# Refining a minibinder against an acyl carrier protein

Our target is an acyl carrier protein from Alphaproteobacteria, and the surface our binder covers is a largely hydrophobic stretch of helix and neighboring loops, bordered by acidic side chains. The binder is a three-helix miniprotein of 63 residues.

Here is the target: MKPFFFEVVGAISQVLQLAEPPNWTEATRLEADLGMDSGLMLELIMQIEETIPRVVIDQATLSYDQFETVGSVCDFVCASQKQEAVA

And here is the starting binder: MSERARKMVAHIQRYRTSPQFMEFFRRFLAELEADPDPEEDEYSRVSLAVLRRVVGDFDAANA

Backbone model:
């Protein structure tokens, strides 16, 4: 299971207004399987920024291809983490 | 205006100068223009209006 999988599933569920946890996998396709269009993908980006800690959108890494599957969204979240190792 | 619509407007305006977000905005704009909903709702109407402005301003600035 990729990092942030549950957080990403939660964000997608919020955007789609689902009442119960879905049974999606990392291979689940946002458009082809879930019917998400570009508007809902923009809402997903907003939800991710609001609900997952330390997400800072790096415009250099943002690409439409990052939203093909749940797994690719997890990769986007990982790439968007702004952390400085203090220890 | 609904909270959903307010959030979308704020998000689009927040990233109105980003080339990477502009790819998302153009796609959404094209979807709204290609399939006008006969049940036209507030969210779609507001999104279309702000997208036209933001995409238009971006294109003018980069012409």
């Amino acid at each position: 299971m990729k990092p942030f999988f549950f957080e990403v599933v939660g964000a997608i569920s919020q955007v789609l207004q689902l009442a119960e946890p879905p049974n999606w996998t990392e291979a689940t396709r946002l458009e082809a399987d879930l019917g998400m269009d570009s508007g809902l993908m923009l809402e997903l980006i907003m939800q991710i920024e609001e609900t997952i800690p330390r997400v800072v959108i790096d415009q250099a890494t943002l690409s439409y291809d990052q939203f093909e599957t749940v797994g690719s969204v997890c990769d986007f979240v990982c790439a968007s983490q702004k952390q400085e190792a203090v220890a | 205006m609904s909270e959903r619509a307010r959030k979308m407007v704020a998000h689009i305006q927040r990233y109105r100068t980003s080339p990477q977000f502009m790819e998302f905005f153009r796609r959404f704009l094209a979807e709204l223009e290609a399939d006008p909903d006969p049940e036209e709702d507030e969210y779609s109407r507001v999104s279309l209006a702000v997208l036209r402005r933001v995409v238009g301003d971006f294109d003018a600035a980069n012409a």

Every structure is predicted, and every change in binding is a model's judgment of that structure, with nothing measured. We compare each design with the best so far, the incumbent.

## 1. Y43L

We begin in binder helix 3 with Y43L, which scores level with the starting design. The tyrosine lies against target E43 and hydrogen-bonds to it, while leucine only grazes it. That bond seems dispensable, but with nothing gained, we keep tyrosine.

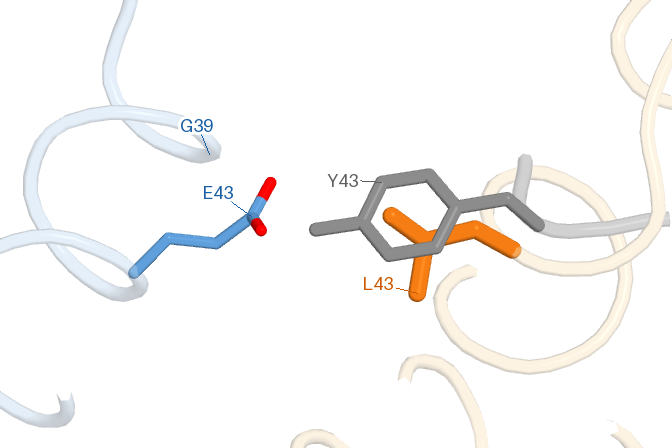
Y43L near target G39 and E43, with the old side chain gray, the new one orange and target residues blue. Here and below, any dashes link polar atoms that lie close in one sampled model; the text follows the consensus of the predictions, so the two can differ.

## 2. F24K

With F24K, in helix 2, predicted affinity is lower. Phenylalanine nestles among target L42, I45, L62, S63, Y64 and F67; lysine keeps only L42, I45 and L62. A slender, charged chain is probably a poor filling for this greasy pocket, so F24 stays.

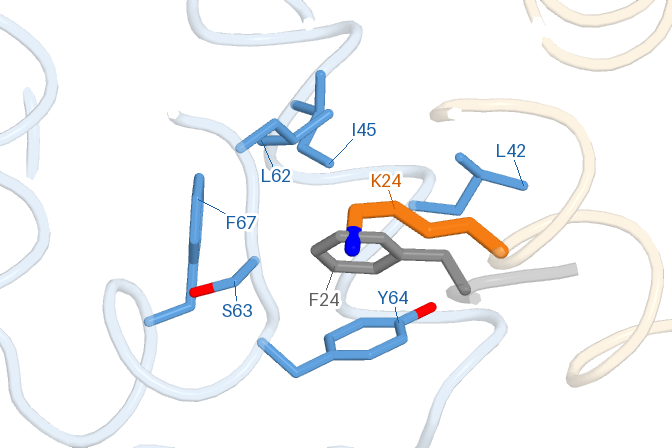
F24K among target L42, I45, L62, S63, Y64 and F67.

## 3. S18A

S18A, in the loop after helix 1, leaves the prediction essentially unchanged. Removing the hydroxyl costs a hydrogen bond to target Q59, apparently a minor one. We retain serine.

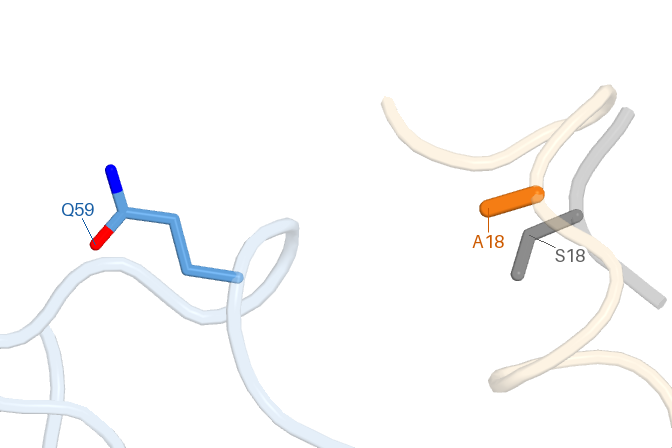
S18A beside target Q59.

## 4. K7N

Next comes K7N in helix 1, which ties with the incumbent. Lysine rests on target M46 and forms a salt bridge with E50. Asparagine loses the bridge and just brushes M46, while binder H11 picks up a hydrogen bond to target E49. We pass on it.

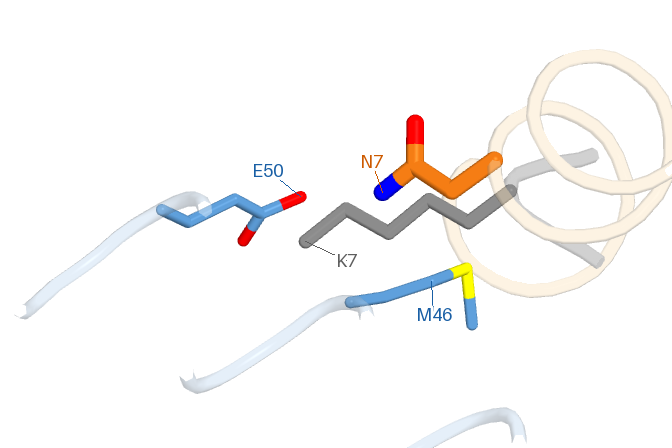
K7N with target M46 and E50.

## 5. K7Y

K7Y also scores about even. Tyrosine likewise gives up the bridge to target E50 and hardly meets M46, this time with no new bond elsewhere. The bridge evidently matters little, though lysine remains.

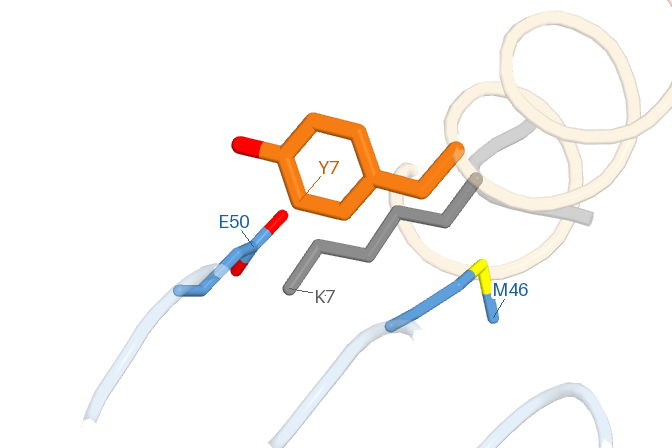
K7Y with target M46 and E50.

## 6. H11F

H11F, further along helix 1, is expected to enhance affinity. Histidine contacts target M46, and phenylalanine reaches both M46 and I45. A nonpolar ring plausibly suits these hydrophobic neighbors better than a polar one. This is our new incumbent.

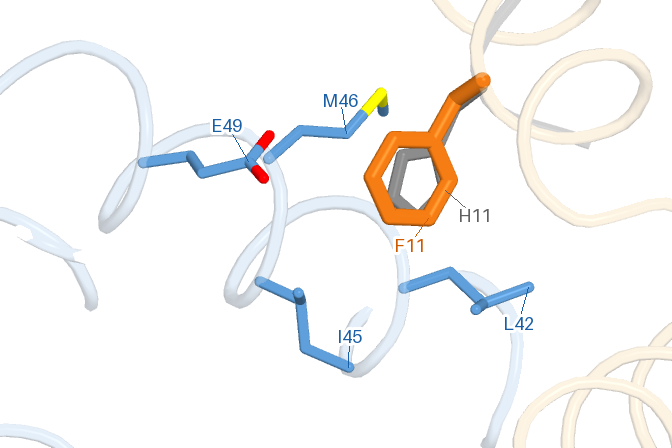
H11F facing target L42, I45, M46 and E49.

## 7. Q20G

Q20G, near the start of helix 2, comes out ahead in the prediction. Glutamine leans on target Q59, A60 and L62; glycine instead makes a backbone-to-backbone hydrogen bond with Q59. Binder F21 gains contact with target L42, and F24 with M41, while S18 loses its bond to Q59 and F21 its contact there.

Shedding the side chain may let the backbones approach more closely. We carry G20 forward alongside F11.

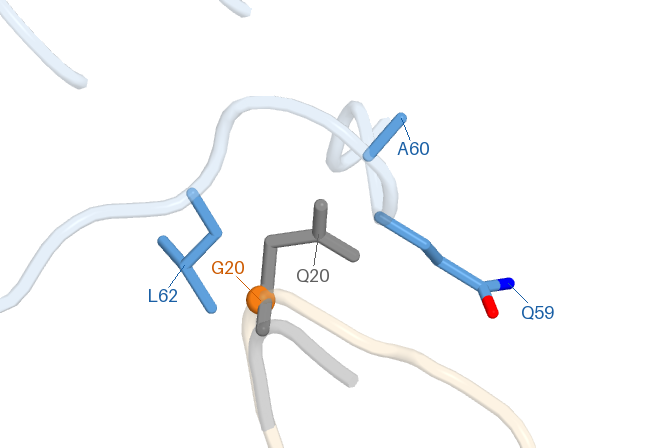
Q20G against target Q59, A60 and L62.

## 8. M8L and E23W

Together, M8L in helix 1 and E23W in helix 2 score far below the incumbent. Methionine lies across target L42 and M46, whereas leucine scarcely reaches M46. Tryptophan touches target Y64, as glutamate did. Binder F24 loses target I45, although R27 gains contacts with target E31 and S38.

Thinner hydrophobic packing is a plausible cause, but we cannot divide the blame between the mutations. Both are dropped.

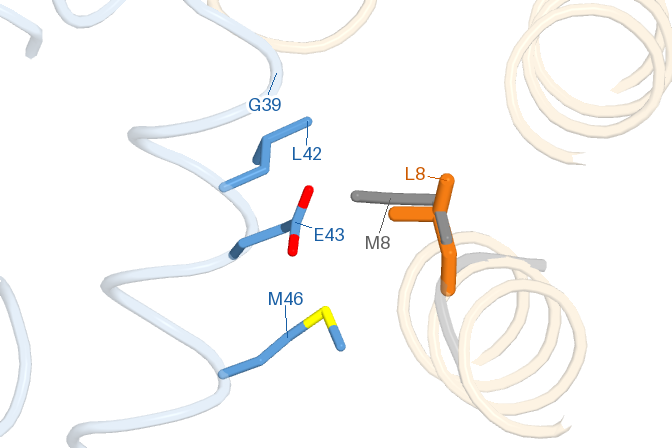
M8L near target G39, L42, E43 and M46.

## 9. K7R

Predicted affinity holds steady with K7R. Arginine preserves both the positive charge and the salt bridge to target E50, so we have no reason to switch.

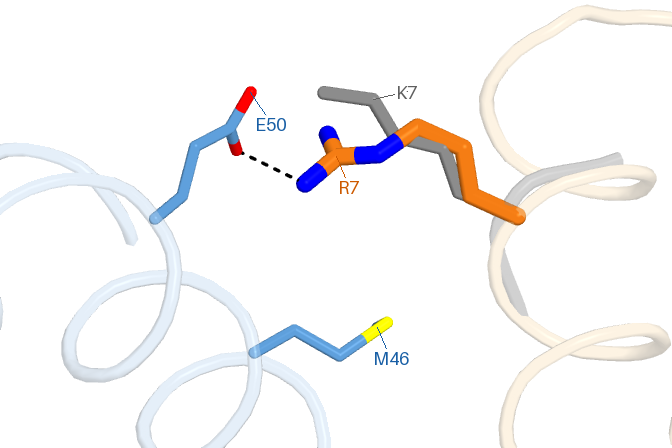
K7R with target M46 and E50.

## 10. F25I and E31R

The helix 2 pair F25I and E31R is expected to reduce affinity sharply. Isoleucine loses the phenylalanine's contact with target L42. Binder E31, despite lying near the like charge of target D37, hydrogen-bonds to the S38 side chain and the backbone of S38 and G39. Arginine trades those bonds for a salt bridge to the target's own E31, still touching D37, while binder R27 and F28 gain backbone hydrogen bonds involving S38.

Either mutation could be responsible, and the better charge match does not rescue the pair. We keep neither.

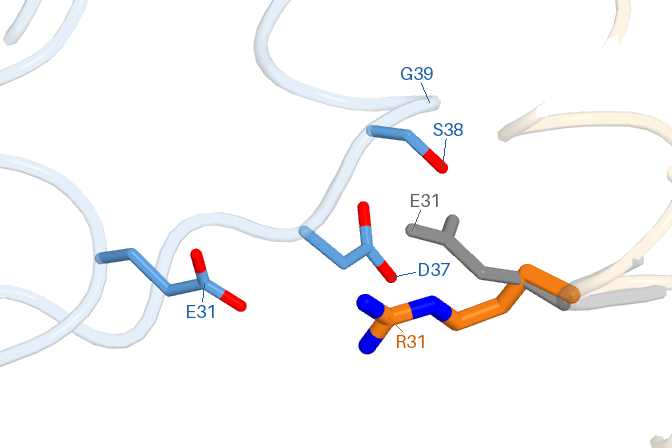
Binder mutation E31R near target E31, D37, S38 and G39.

## 11. F21L

F21L, in helix 2, scores on a par with the incumbent. Phenylalanine touches target L42, I45, I57 and L62, and leucine only L62. Binder Y15 now meets target I57, which may compensate. The incumbent stands.

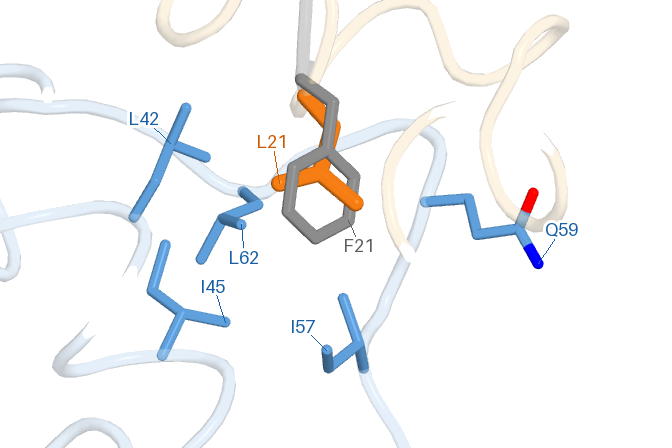
F21L among target L42, I45, I57, Q59 and L62.

## 12. A10R and D57E

Combining A10R in helix 1 with D57E in helix 3 makes little predicted difference. Neither position has lasting contact with the target, before or after, although binder F21 regains target Q59. Both are set aside.

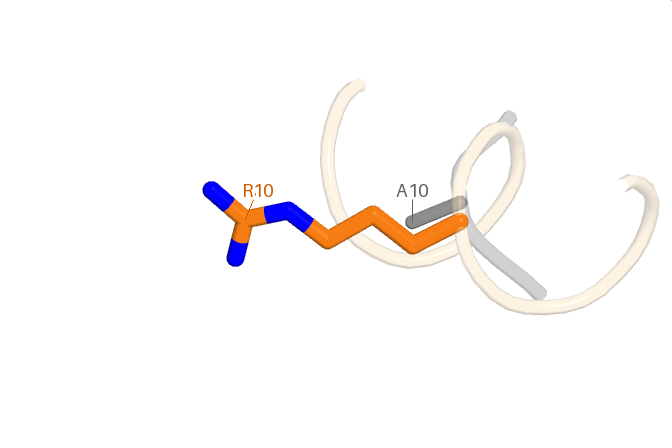
A10R, with no target residue close enough to draw.

## 13. K7R and A10R

K7R with A10R comes out even in the prediction. R7 maintains the bridge to target E50, and R10 finds no partner. Extra positive charge near an acidic surface does not appear sufficient, so we move on without them.

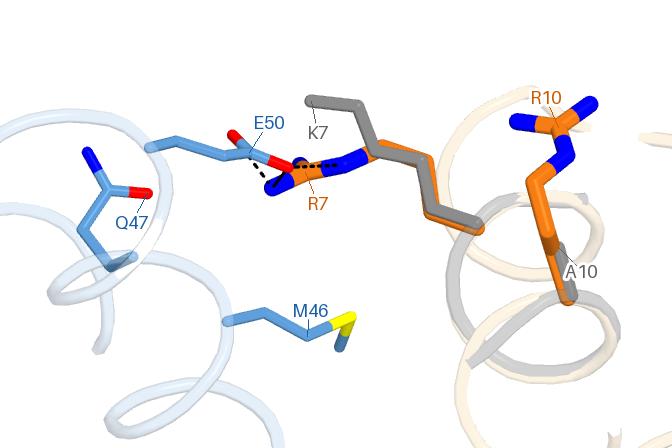
K7R and A10R with target M46, Q47 and E50.

## 14. F21L and A63Q

Now F21L is joined by A63Q, at the binder's C-terminus, and the design scores above the incumbent. As before, L21 keeps only target L62, and binder Y15 gains I57. Position 63 makes no stable contact as either residue.

Since F21L alone was neutral, the contacts do not explain this gain. Both mutations enter the incumbent.

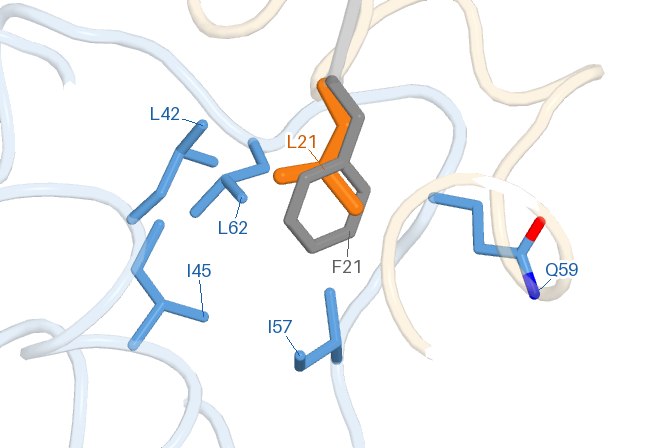
F21L near target L42, I45, I57, Q59 and L62.

## 15. M8Q

Predicted affinity is much lower with M8Q. Methionine's packing on target L42 and M46 gives way to glancing contacts with G39, L42, E43 and M46. Glutamine is similar in length but polar. Together with the leucine design, this suggests the site favors both reach and hydrophobicity. Methionine stays.

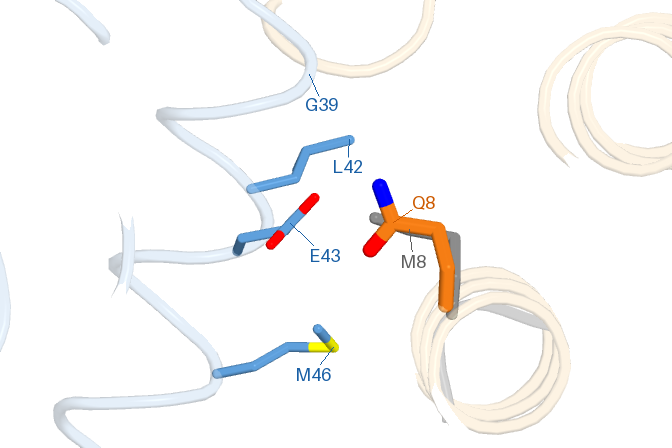
M8Q facing target G39, L42, E43 and M46.

## 16. D57E

On its own, D57E scores much like the incumbent. Both acidic side chains stay clear of the target, and we leave aspartate in place.

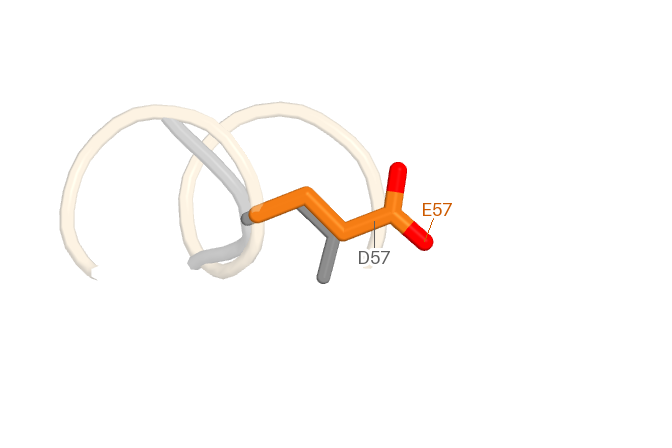
D57E, with no target residue within drawing range.

## 17. F25W

F25W comes out behind in the prediction. Tryptophan still contacts target L42, but binder F24 loses target M41, and F28 loses S38. The larger ring may displace its neighbors, so we retain phenylalanine.

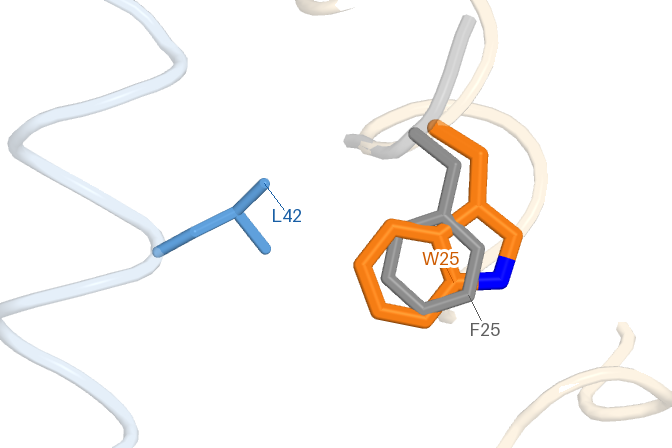
F25W beside target L42.

## 18. F28K

F28K, in helix 2, scores far below the incumbent. The ring covers target S38, G39 and L42; lysine keeps G39 and L42 but loses S38, while binder Y15 gains contact with target E49. A flat, nonpolar face probably fits over the small serine and glycine better than a flexible, charged chain. F28 remains.

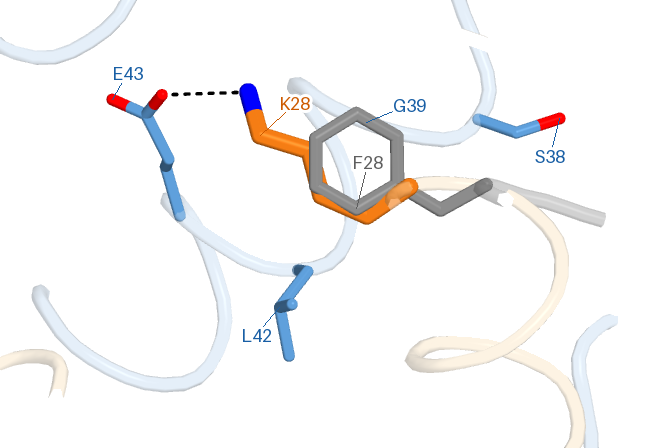
F28K over target S38, G39, L42 and E43.

## 19. E31Y

With E31Y, predicted affinity barely moves. Tyrosine removes the like-charge pairing with target D37 and hydrogen-bonds to it, but surrenders glutamate's bonds to S38. Binder R27 gains a backbone hydrogen bond involving S38, and F24 loses target M41. These changes may cancel, and glutamate stays.

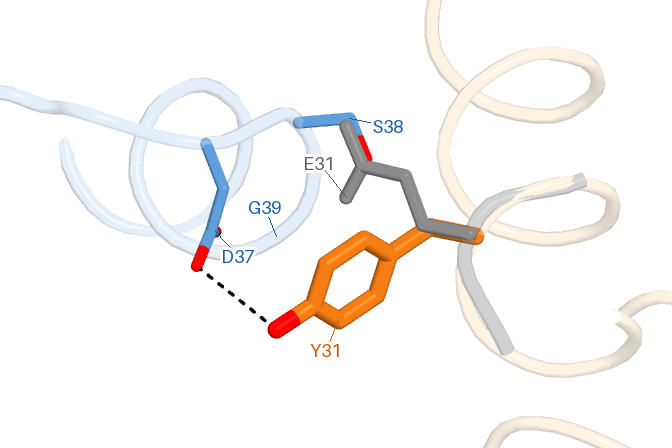
E31Y near target D37, S38 and G39.

## What this target wants

The best design overall is design 14, carrying H11F, Q20G, F21L and A63Q. It scores far above the start, with a confidently predicted interface.

Its sequence is: MSERARKMVAFIQRYRTSPGLMEFFRRFLAELEADPDPEEDEYSRVSLAVLRRVVGDFDAANQ

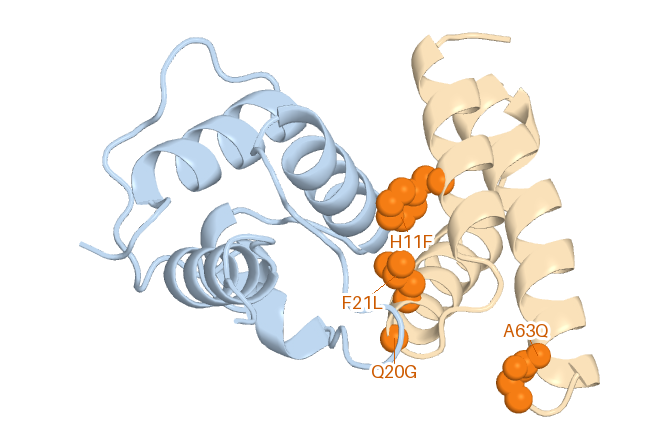
The final complex, with the target pale blue, the binder pale orange and the side chains changed from the start as orange spheres.

The predictions favor hydrophobic coverage of target L42, I45 and M46 and the pocket extending to F67. On the binder, that means methionine at position 8 and phenylalanine at 11, 24, 25 and 28. They also favor glycine at 20, bonding to the backbone of target Q59, and accept leucine at 21.

The polar rim looks more forgiving. Binder positions 7, 18, 31 and 43 each tolerate a substitution that removes a hydrogen bond or salt bridge. The bridges from binder R4 and R14 to target E43 and E49 remain untested.

Above all, the predictions argue against polar or charged side chains in the hydrophobic center, as in M8Q, F24K and F28K, and against extra bulk at position 25.